The target is a TerB family tellurite resistance protein from Flavobacteriia. The site is a mostly helical surface, with hydrophobic side chains among polar and charged ones and an acidic loop alongside.

Target sequence: MKDYKTNWTKDEFKAYLLIYCANADFDESKEEKTFIKSHTTIENFDDIQREFDEDSDFTSIQKIQWSLNNHGYTESETEVLLQDIKDLFVSDHHYTLLERNIYTVLKRLFKS

The starting binder, a nanobody: EVQLVESGGGLVQAGGSLRLSCVASGITFLSSFAAWYRQPPGNERDWVATIFGDYIDYADSVKGRFTVSRDNAKNTLYLQMNSLEPEDTATYYCWDFGNRIWGQGTLVTVSS

Predicted starting complex, target first:
């Protein structure tokens, strides 16, 4: 398996993951971008967005998996991140079956 | 074009087994992030199982009885269903998160 290491800070990883979630069912909206920016403290949001836009599906999944295994999040930081993901999914009043599945997968991966 | 085709459904006695296949065709590969869903007659579509890279997870109702596997050379996702119960009766669909497409479904009927 190839290793897709990232040099992301915790907040950069959070931004990338939230962008991925926003794009899994629907194109990322202005409201979702605003949500993501307000829930991260990064100055380089456009750089992270560009990285996501240039990544293939395979690359995005590998980067996220590597980062989940190496991120150093505490249990409480993980709970906040999972809540932000859920809040992103419900922000337009449509918490779909697919979004629930993405959330479940991420929750399991954080706890493994 | 790009499509997912499920197959392997049919009529089976309770306690029996079936293996479903989901084959991606056209110019694209089945992504490393895919799932099985099912829709019982007259009900909403429910989640069954997900594969995300090397990670696989199952709904509680099927855990221990169903197994997901992937053959990348054949561009195919499998669902092995054992110890089938009448409650497993449904049309089974695959969904590819990377390509954002559903298959057309394959009907599984489990008789008592």
């Amino acid at each position: 398996m190839k290793d897709y290491k990232t040099n992301w800070t915790k907040d950069e990883f959070k931004a990338y993951l939230l962008i991925y979630c926003a794009n899994a069912d629907f194109d990322e909206s202005k409201e979702e971008k605003t949500f993501i920016k307000s829930h991260t403290t990064i100055e380089n949001f456009d750089d992270i967005q560009r990285e996501f836009d240039e990544d293939s599906d395979f690359t995005s999944i590998q980067k996220i998996q590597w980062s989940l295994n190496n991120h150093g999040y505490t249990e409480s930081e993980t709970e906040v991140l999972l809540q932000d993901i859920k809040d992103l999914f419900v922000s337009d009043h449509h918490y779909t079956l697919l979004e629930r599945n993405i959330y479940t997968v991420l929750k399991r991966l954080f706890k493994s | 074009e790009v499509q997912l085709v499920e197959s392997g459904g049919g009529l089976v006695q309770a306690g029996g087994s079936l293996r479903l296949s989901c084959v991606a065709s056209g110019i694209t590969f089945l992504s490393s992030f895919a799932a099985w869903y099912r829709q019982p007659p007259g009900n909403e579509r429910d989640w069954v199982a997900t594969i995300f890279g090397d990670y696989i997870d199952y709904a509680d109702s099927v855990k221990g009885r169903f197994t997901v596997s992937r053959d990348n050379a054949k561009n195919t996702l499998y669902l092995q269903m054992n110890s089938l119960e009448p409650e497993d009766t449904a049309t089974y669909y695959c969904w590819d998160f990377g390509n954002r497409i559903w298959g057309q479904g394959t009907l599984v009927t489990v008789s008592s």

Residues are numbered sequentially along each chain, without an antibody scheme. Every complex here is a computed model, and every binding outcome is a prediction rather than a measurement.

## Positions 33, 50 and 55

Binder Phe33 rests against target Tyr20, Ile61 and Ile102, Thr50 hydrogen-bonds to target Asn101, and Tyr55 covers target Val105, Arg108 and Leu109. What happens with tyrosine in place of Phe33, leucine in place of Thr50 and phenylalanine in place of Tyr55?

Predicted binding is weaker, and the binder cannot be placed reliably. Leucine cannot make threonine's side-chain hydrogen bond, which may contribute.

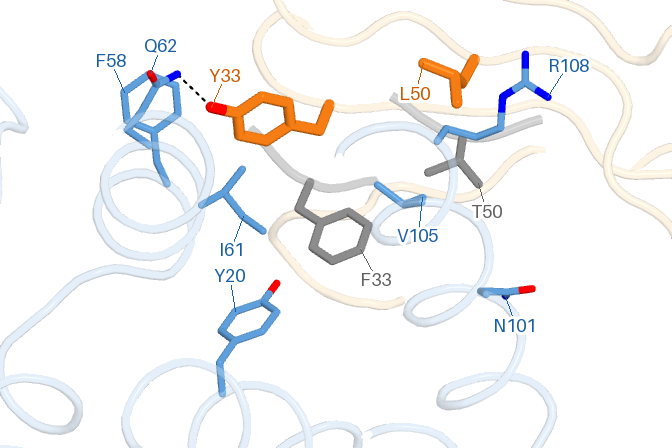
Tyrosine at 33 and leucine at 50 near target Tyr20, Ile61 and Asn101, with old side chains gray, new ones orange and target residues blue. Each close-up shows one of several predicted models, with close polar atoms joined by dashes; a bond that most other predictions lack is treated as absent in the text.

## Position 55

What does phenylalanine in place of Tyr55 do alone, over target Val105, Arg108 and Leu109?

The modelled interface is about as good, and the starting design stays. The new ring covers the same residues, suggesting that the hydroxyl adds little.

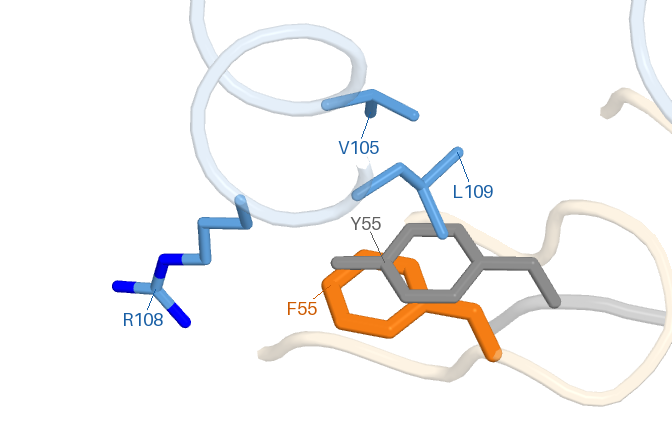
Phenylalanine in place of Tyr55, with target Val105, Arg108 and Leu109.

## Position 97

In the binder's CDR3 loop, Phe97 lies against target Leu98, Asn101 and Ile102. How does arginine in place of Phe97 fare?

The modelled interface deteriorates. Arginine reaches elsewhere, hydrogen-bonding to the backbone of target Tyr20 and Asn23 and forming a salt bridge with target Asp57. In this variant, those links apparently do not repay the lost hydrophobic packing.

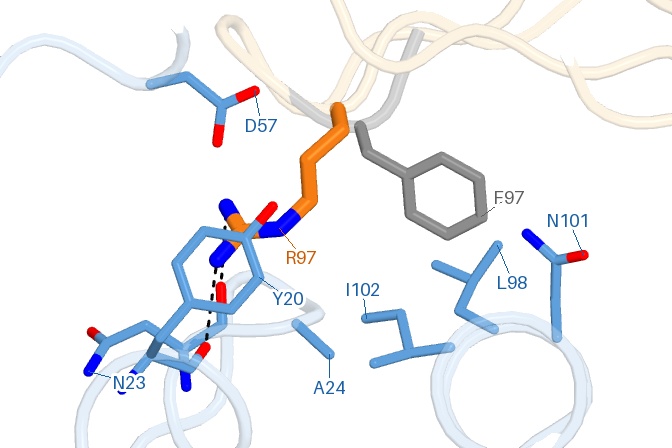
Arginine in place of Phe97, with target Tyr20, Asn23, Asp57 and Leu98.

## Positions 31, 50, 52 and 95

Binder Ser31 grazes target Asp57, Thr50 bonds to target Asn101, Phe52 contacts target Ile61, Gln65, Val105 and Leu109, and Trp95 meets target Leu98. What about asparagine in place of Ser31, serine in place of Thr50, isoleucine in place of Phe52 and phenylalanine in place of Trp95?

Predicted binding is far weaker, with no dependable arrangement of the complex. Shrinking several contact residues together plausibly leaves gaps.

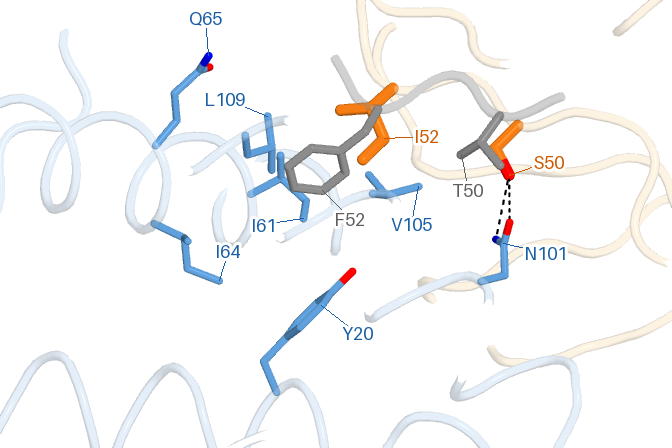
Isoleucine at 52 and serine at 50, with target Ile61, Asn101 and Val105.

## Position 100

Binder Arg100 bonds to the backbone of target Asn23 and pairs with target Asp27. What comes of valine in place of Arg100?

The modelled interface deteriorates sharply, and the binder's placement becomes uncertain. Valine probably lacks the reach and polarity to engage this acidic region.

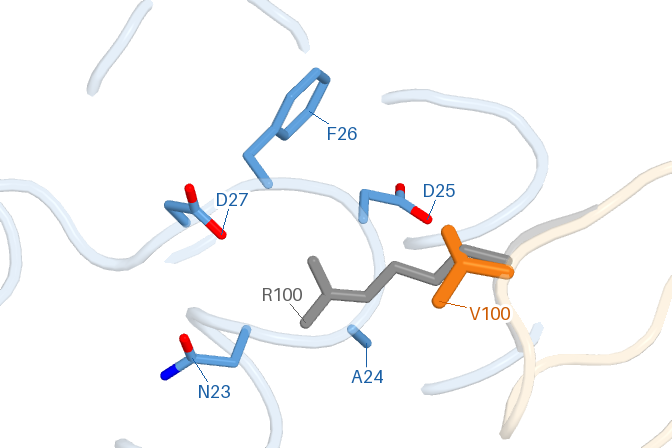
Valine in place of Arg100, overlaid on the earlier design's pose, with target Asn23, Phe26 and Asp27.

## Positions 30, 57 and 97

Binder Leu30 has no consistent contact, binder Asp57 forms a salt bridge with target Arg108, and Phe97 sits on target Leu98, Asn101 and Ile102. What follows from serine in place of Leu30, threonine in place of Asp57 and arginine in place of Phe97?

Predicted binding is far stronger, making this the best design so far. Ser30 brushes target Asp57, while Thr57 touches target Val105 and hydrogen-bonds to Arg108. Arg97 again links to target Tyr20, Asn23 and Asp57. Binder Trp47 and the backbone of Tyr58 now meet target Arg108, and binder Phe52 reaches target Tyr20.

Arg97 alone is unfavorable, so either its companions supply the gain or the swaps cooperate, perhaps by reseating the binder.

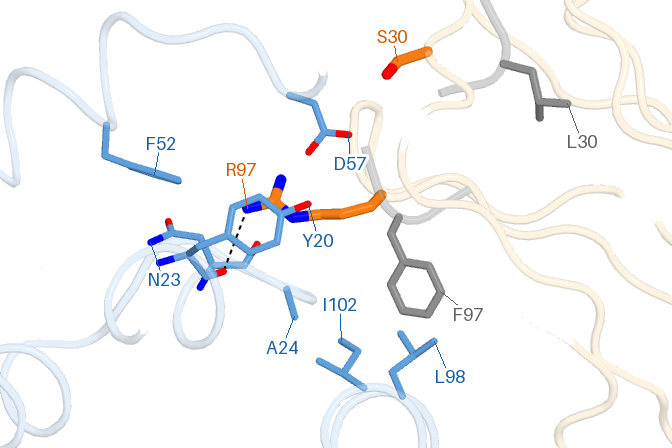
Arginine at 97 and serine at 30, with target Tyr20, Asn23 and Asp57.

## Positions 52, 53, 55 and 58

In CDR2, binder Phe52 and Tyr55 share target Val105 and Leu109, Gly53 skims target Ile61 and Gln65, and Tyr58's backbone bonds to target Arg108. What about leucine in place of Phe52, aspartate in place of Gly53, tryptophan in place of Tyr55 and methionine in place of Tyr58?

Predicted binding is much weaker, and no trustworthy pose emerges. Reshaping both rings over the hydrophobic patch may spoil the fit, though no swap is isolated.

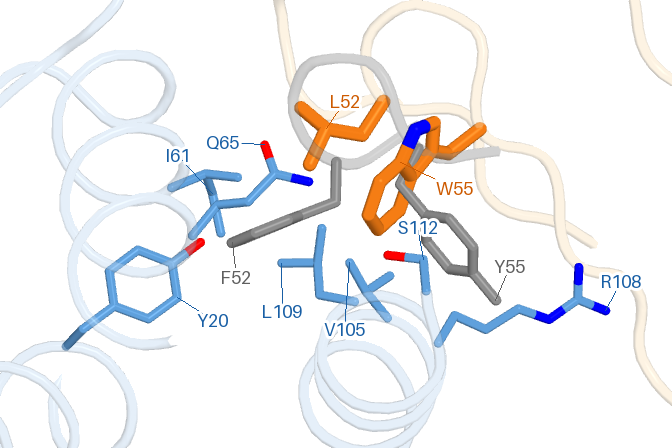
Leucine at 52 and tryptophan at 55, with target Ile61, Val105 and Leu109.

## Positions 32, 58 and 98

Binder Ser32 touches target Ile61, Tyr58 bonds through its backbone to target Arg108, and Gly98 grazes target Asp57. How do tyrosine in place of Ser32, tryptophan in place of Tyr58 and asparagine in place of Gly98 perform?

The modelled interface deteriorates. Tyr32 meets target Phe58 instead, Trp58 keeps the backbone bond, and Asn98 presses on target Asp57. The added bulk may hinder a close approach.

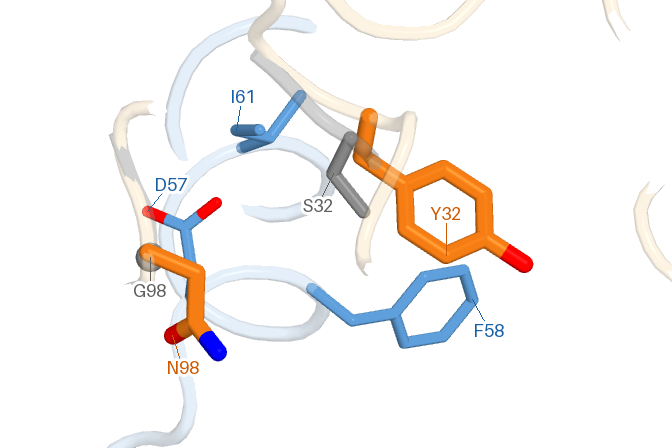
Tyrosine at 32 and asparagine at 98, with target Asp57, Phe58 and Ile61.

## Position 98

What does asparagine in place of Gly98 do by itself, where glycine only just reaches target Asp57?

It gives weaker predicted binding. Asn98 lies against that aspartate, but other contacts disappear, including binder Thr57 with target Val105 and Arg100's salt bridge to target Asp27. A side chain here seems to nudge the binder out of position.

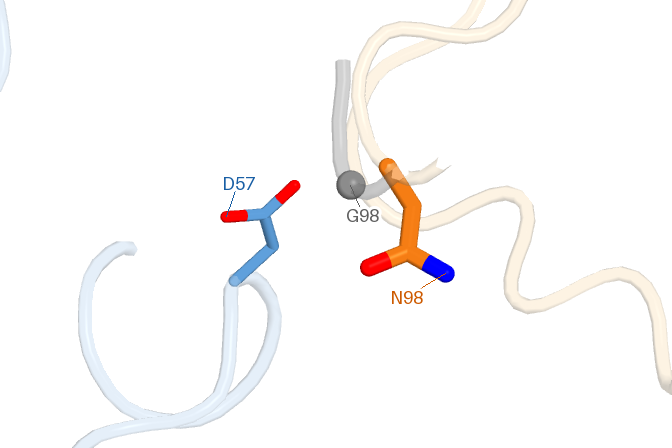
Asparagine in place of Gly98, beside target Asp57.

## Position 32

Binder Ser32, in CDR1, rests on target Ile61. What is the effect of glycine in place of Ser32?

The modelled interface improves, and this variant becomes the best design so far. Gly32 only skims the target, but binder Phe33 gains a backbone hydrogen bond to target Asp57, and Arg97 settles against that aspartate. Some contacts go, including the salt bridge to target Asp27. Removing the side chain probably lets the loop's backbone approach more closely.

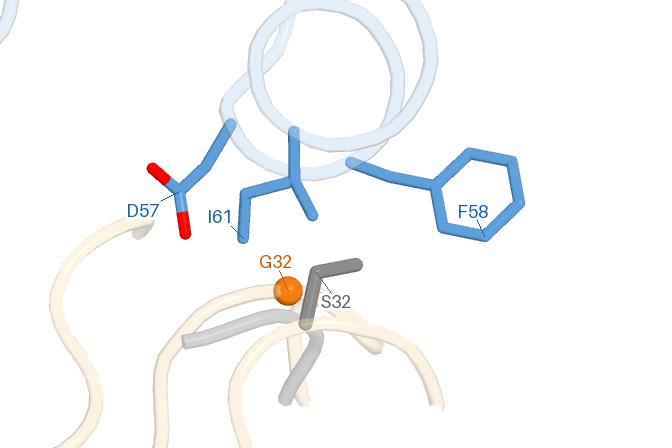
Glycine in place of Ser32, with target Asp57, Phe58 and Ile61.

## Positions 53, 98 and 100

Binder Gly53 lightly touches target Ile61 and Gln65, Gly98 brushes target Asp57, and Arg100 now leans on target Phe26. What happens with histidine in place of Gly53, arginine in place of Gly98 and tyrosine in place of Arg100?

Binding is predicted to be far weaker, with no reliable placement. Large residues may not fit where the glycines sit, and losing Arg100 could add to the cost.

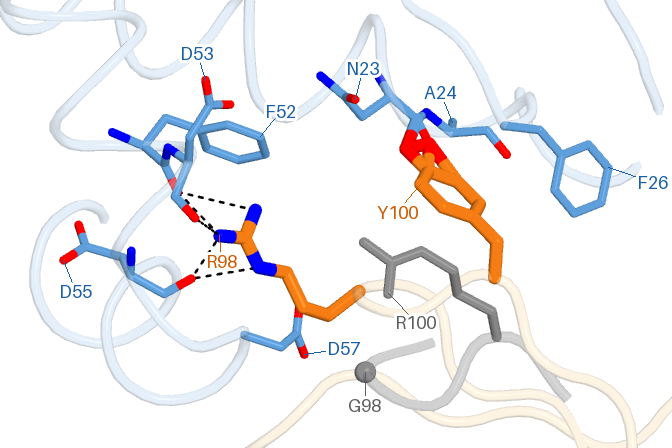
Tyrosine at 100 and arginine at 98, with target Asn23, Phe26 and Asp57.

## Positions 54, 57 and 97

Binder Asp54 hydrogen-bonds to target Gln65, Thr57 to target Arg108, and Arg97 links target Tyr20, Asn23 and Asp57. What about asparagine in place of Asp54, isoleucine in place of Thr57 and leucine in place of Arg97?

The modelled interface deteriorates greatly. Asn54 still contacts target Gln65, but Ile57 meets target Arg108 and Leu109 without a hydrogen bond, and Leu97 touches only target Ala24. Binder Phe33 loses its backbone bond too. The missing polar links are a likely cause.

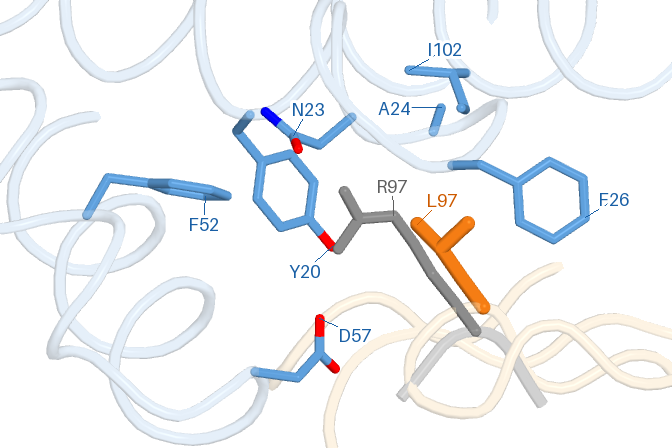
Leucine in place of Arg97, with target Tyr20, Asn23, Ala24 and Asp57.

## Positions 53, 54 and 55

Binder Gly53 and Asp54 adjoin target Gln65, while Tyr55 spans target Val105, Arg108 and Leu109. How do serine in place of Gly53, valine in place of Asp54 and asparagine in place of Tyr55 fare?

Predicted binding is far weaker. Ser53 bonds to target Gln62, Val54 finds no lasting partner, and Asn55 retains only target Leu109. Binder Thr57 also loses its hydrogen bond. Removing the ring may loosen the grip on this helix.

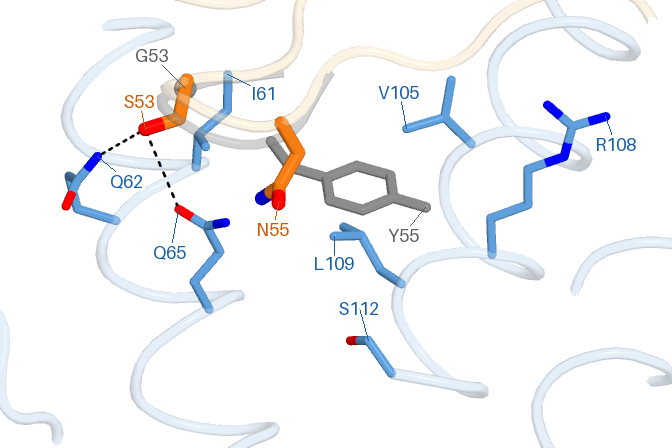
Asparagine at 55 and serine at 53, with target Gln62, Val105 and Leu109.

## Position 58

Binder Tyr58 holds target Arg108 through its backbone. What does aspartate in place of Tyr58 change?

Predicted binding is essentially level, so the swap is not kept. The bond persists, consistent with a contact that needs no particular side chain.

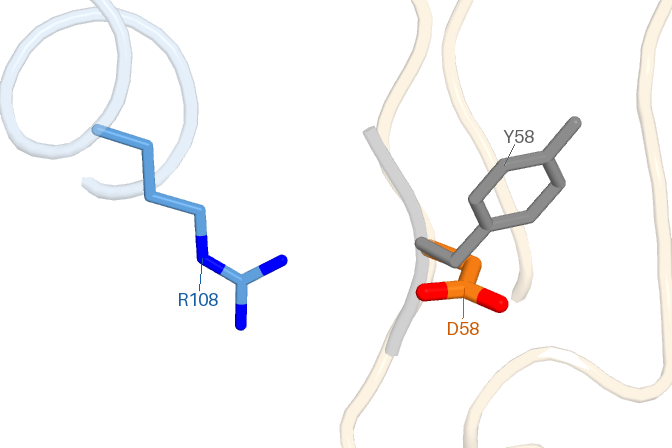
Aspartate in place of Tyr58, beside target Arg108.

## Position 33

Binder Phe33 touches target Ile102 and bonds through its backbone to target Asp57. What comes of leucine in place of Phe33?

The modelled interface holds roughly steady, and the best design so far stands. Leu33 keeps the bond but loses the Ile102 contact, suggesting that the ring is dispensable by now.

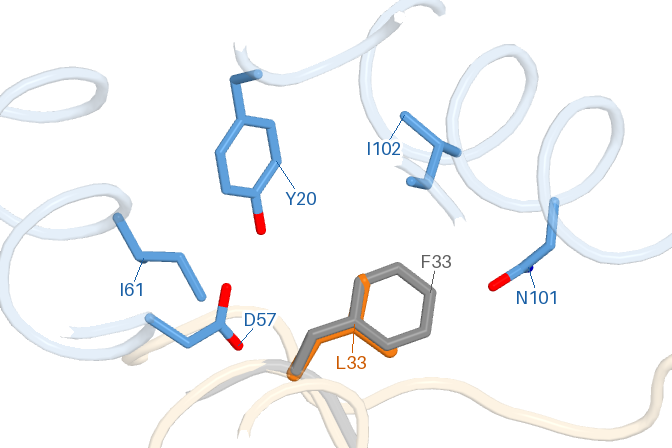
Leucine in place of Phe33, with target Tyr20, Asp57 and Ile102.

## Positions 29, 33, 55 and 58

Binder Phe29 has no stable contact, Phe33 meets target Asp57 and Ile102, and Tyr55 and Tyr58 both reach target Arg108. What happens with serine in place of Phe29, leucine in place of Phe33, phenylalanine in place of Tyr55 and aspartate in place of Tyr58?

Predicted binding is stronger, and all four swaps are kept. Ser29 grazes target Ser56 and Asp57, while the other three preserve their positions' contacts. Binder Ser30 gains backbone-to-backbone bonds with target Asp57 and Phe58, and Gly32's backbone bonds to that aspartate.

The other swaps are each about neutral alone, which points toward Ser29 letting CDR1 settle, although a combined effect remains possible.

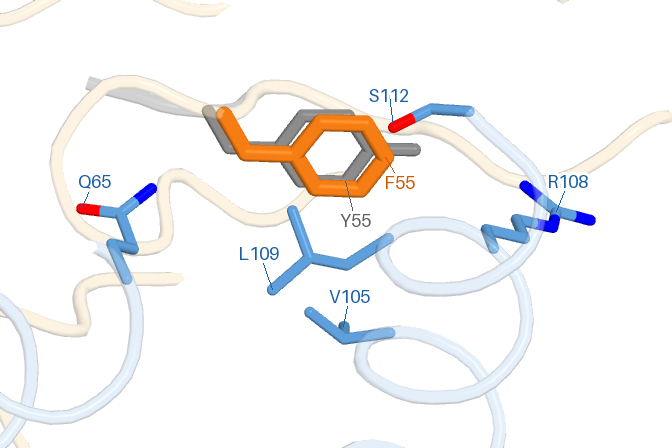
Phenylalanine in place of Tyr55, with target Gln65, Val105, Arg108 and Leu109.

## What this target wants

That last variant is the best overall, with a confidently modelled interface and far stronger predicted binding than the start.

Its sequence: EVQLVESGGGLVQAGGSLRLSCVASGITSSSGLAAWYRQPPGNERDWVATIFGDFITDADSVKGRFTVSRDNAKNTLYLQMNSLEPEDTATYYCWDRGNRIWGQGTLVTVSS

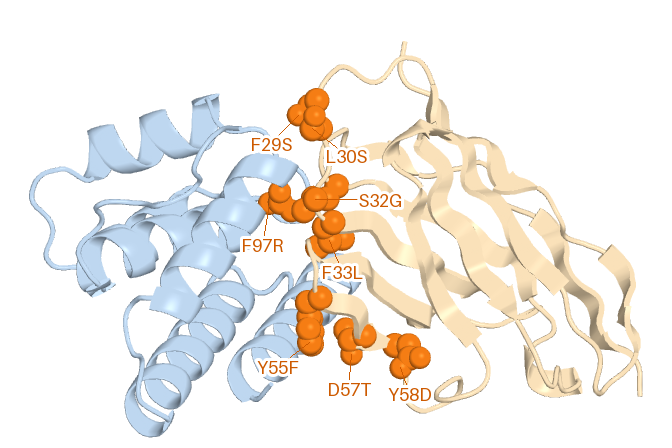
The final complex, with the target pale blue, the binder pale orange and side chains that differ from the start as orange spheres.

The predictions favor aromatic rings at binder positions 52 and 55, covering target Val105 and Leu109. Beside them, the small polar Thr50 and Thr57 hydrogen-bond to target Asn101 and Arg108, respectively. Binder Trp95 and the untested framework residues Tyr37, Arg45, Trp47 and Trp102 extend the contact along the same helix to target Leu97 and Leu98.

Toward the acidic side, the models favor arginine at binder position 100 and, in the company of Ser30 and Thr57, at 97. Around target Asp57 they prefer small residues, with serine at binder positions 29 and 30 and glycine at 32 and 98, apparently leaving room for backbone hydrogen bonds. Position 33 accepts leucine or phenylalanine, and 58 accepts aspartate or tyrosine.

The predictions argue against adding bulk at the binder's interface glycines, making its polar anchors hydrophobic, or stripping the rings from 52 and 55, though much of that evidence comes from swaps made together.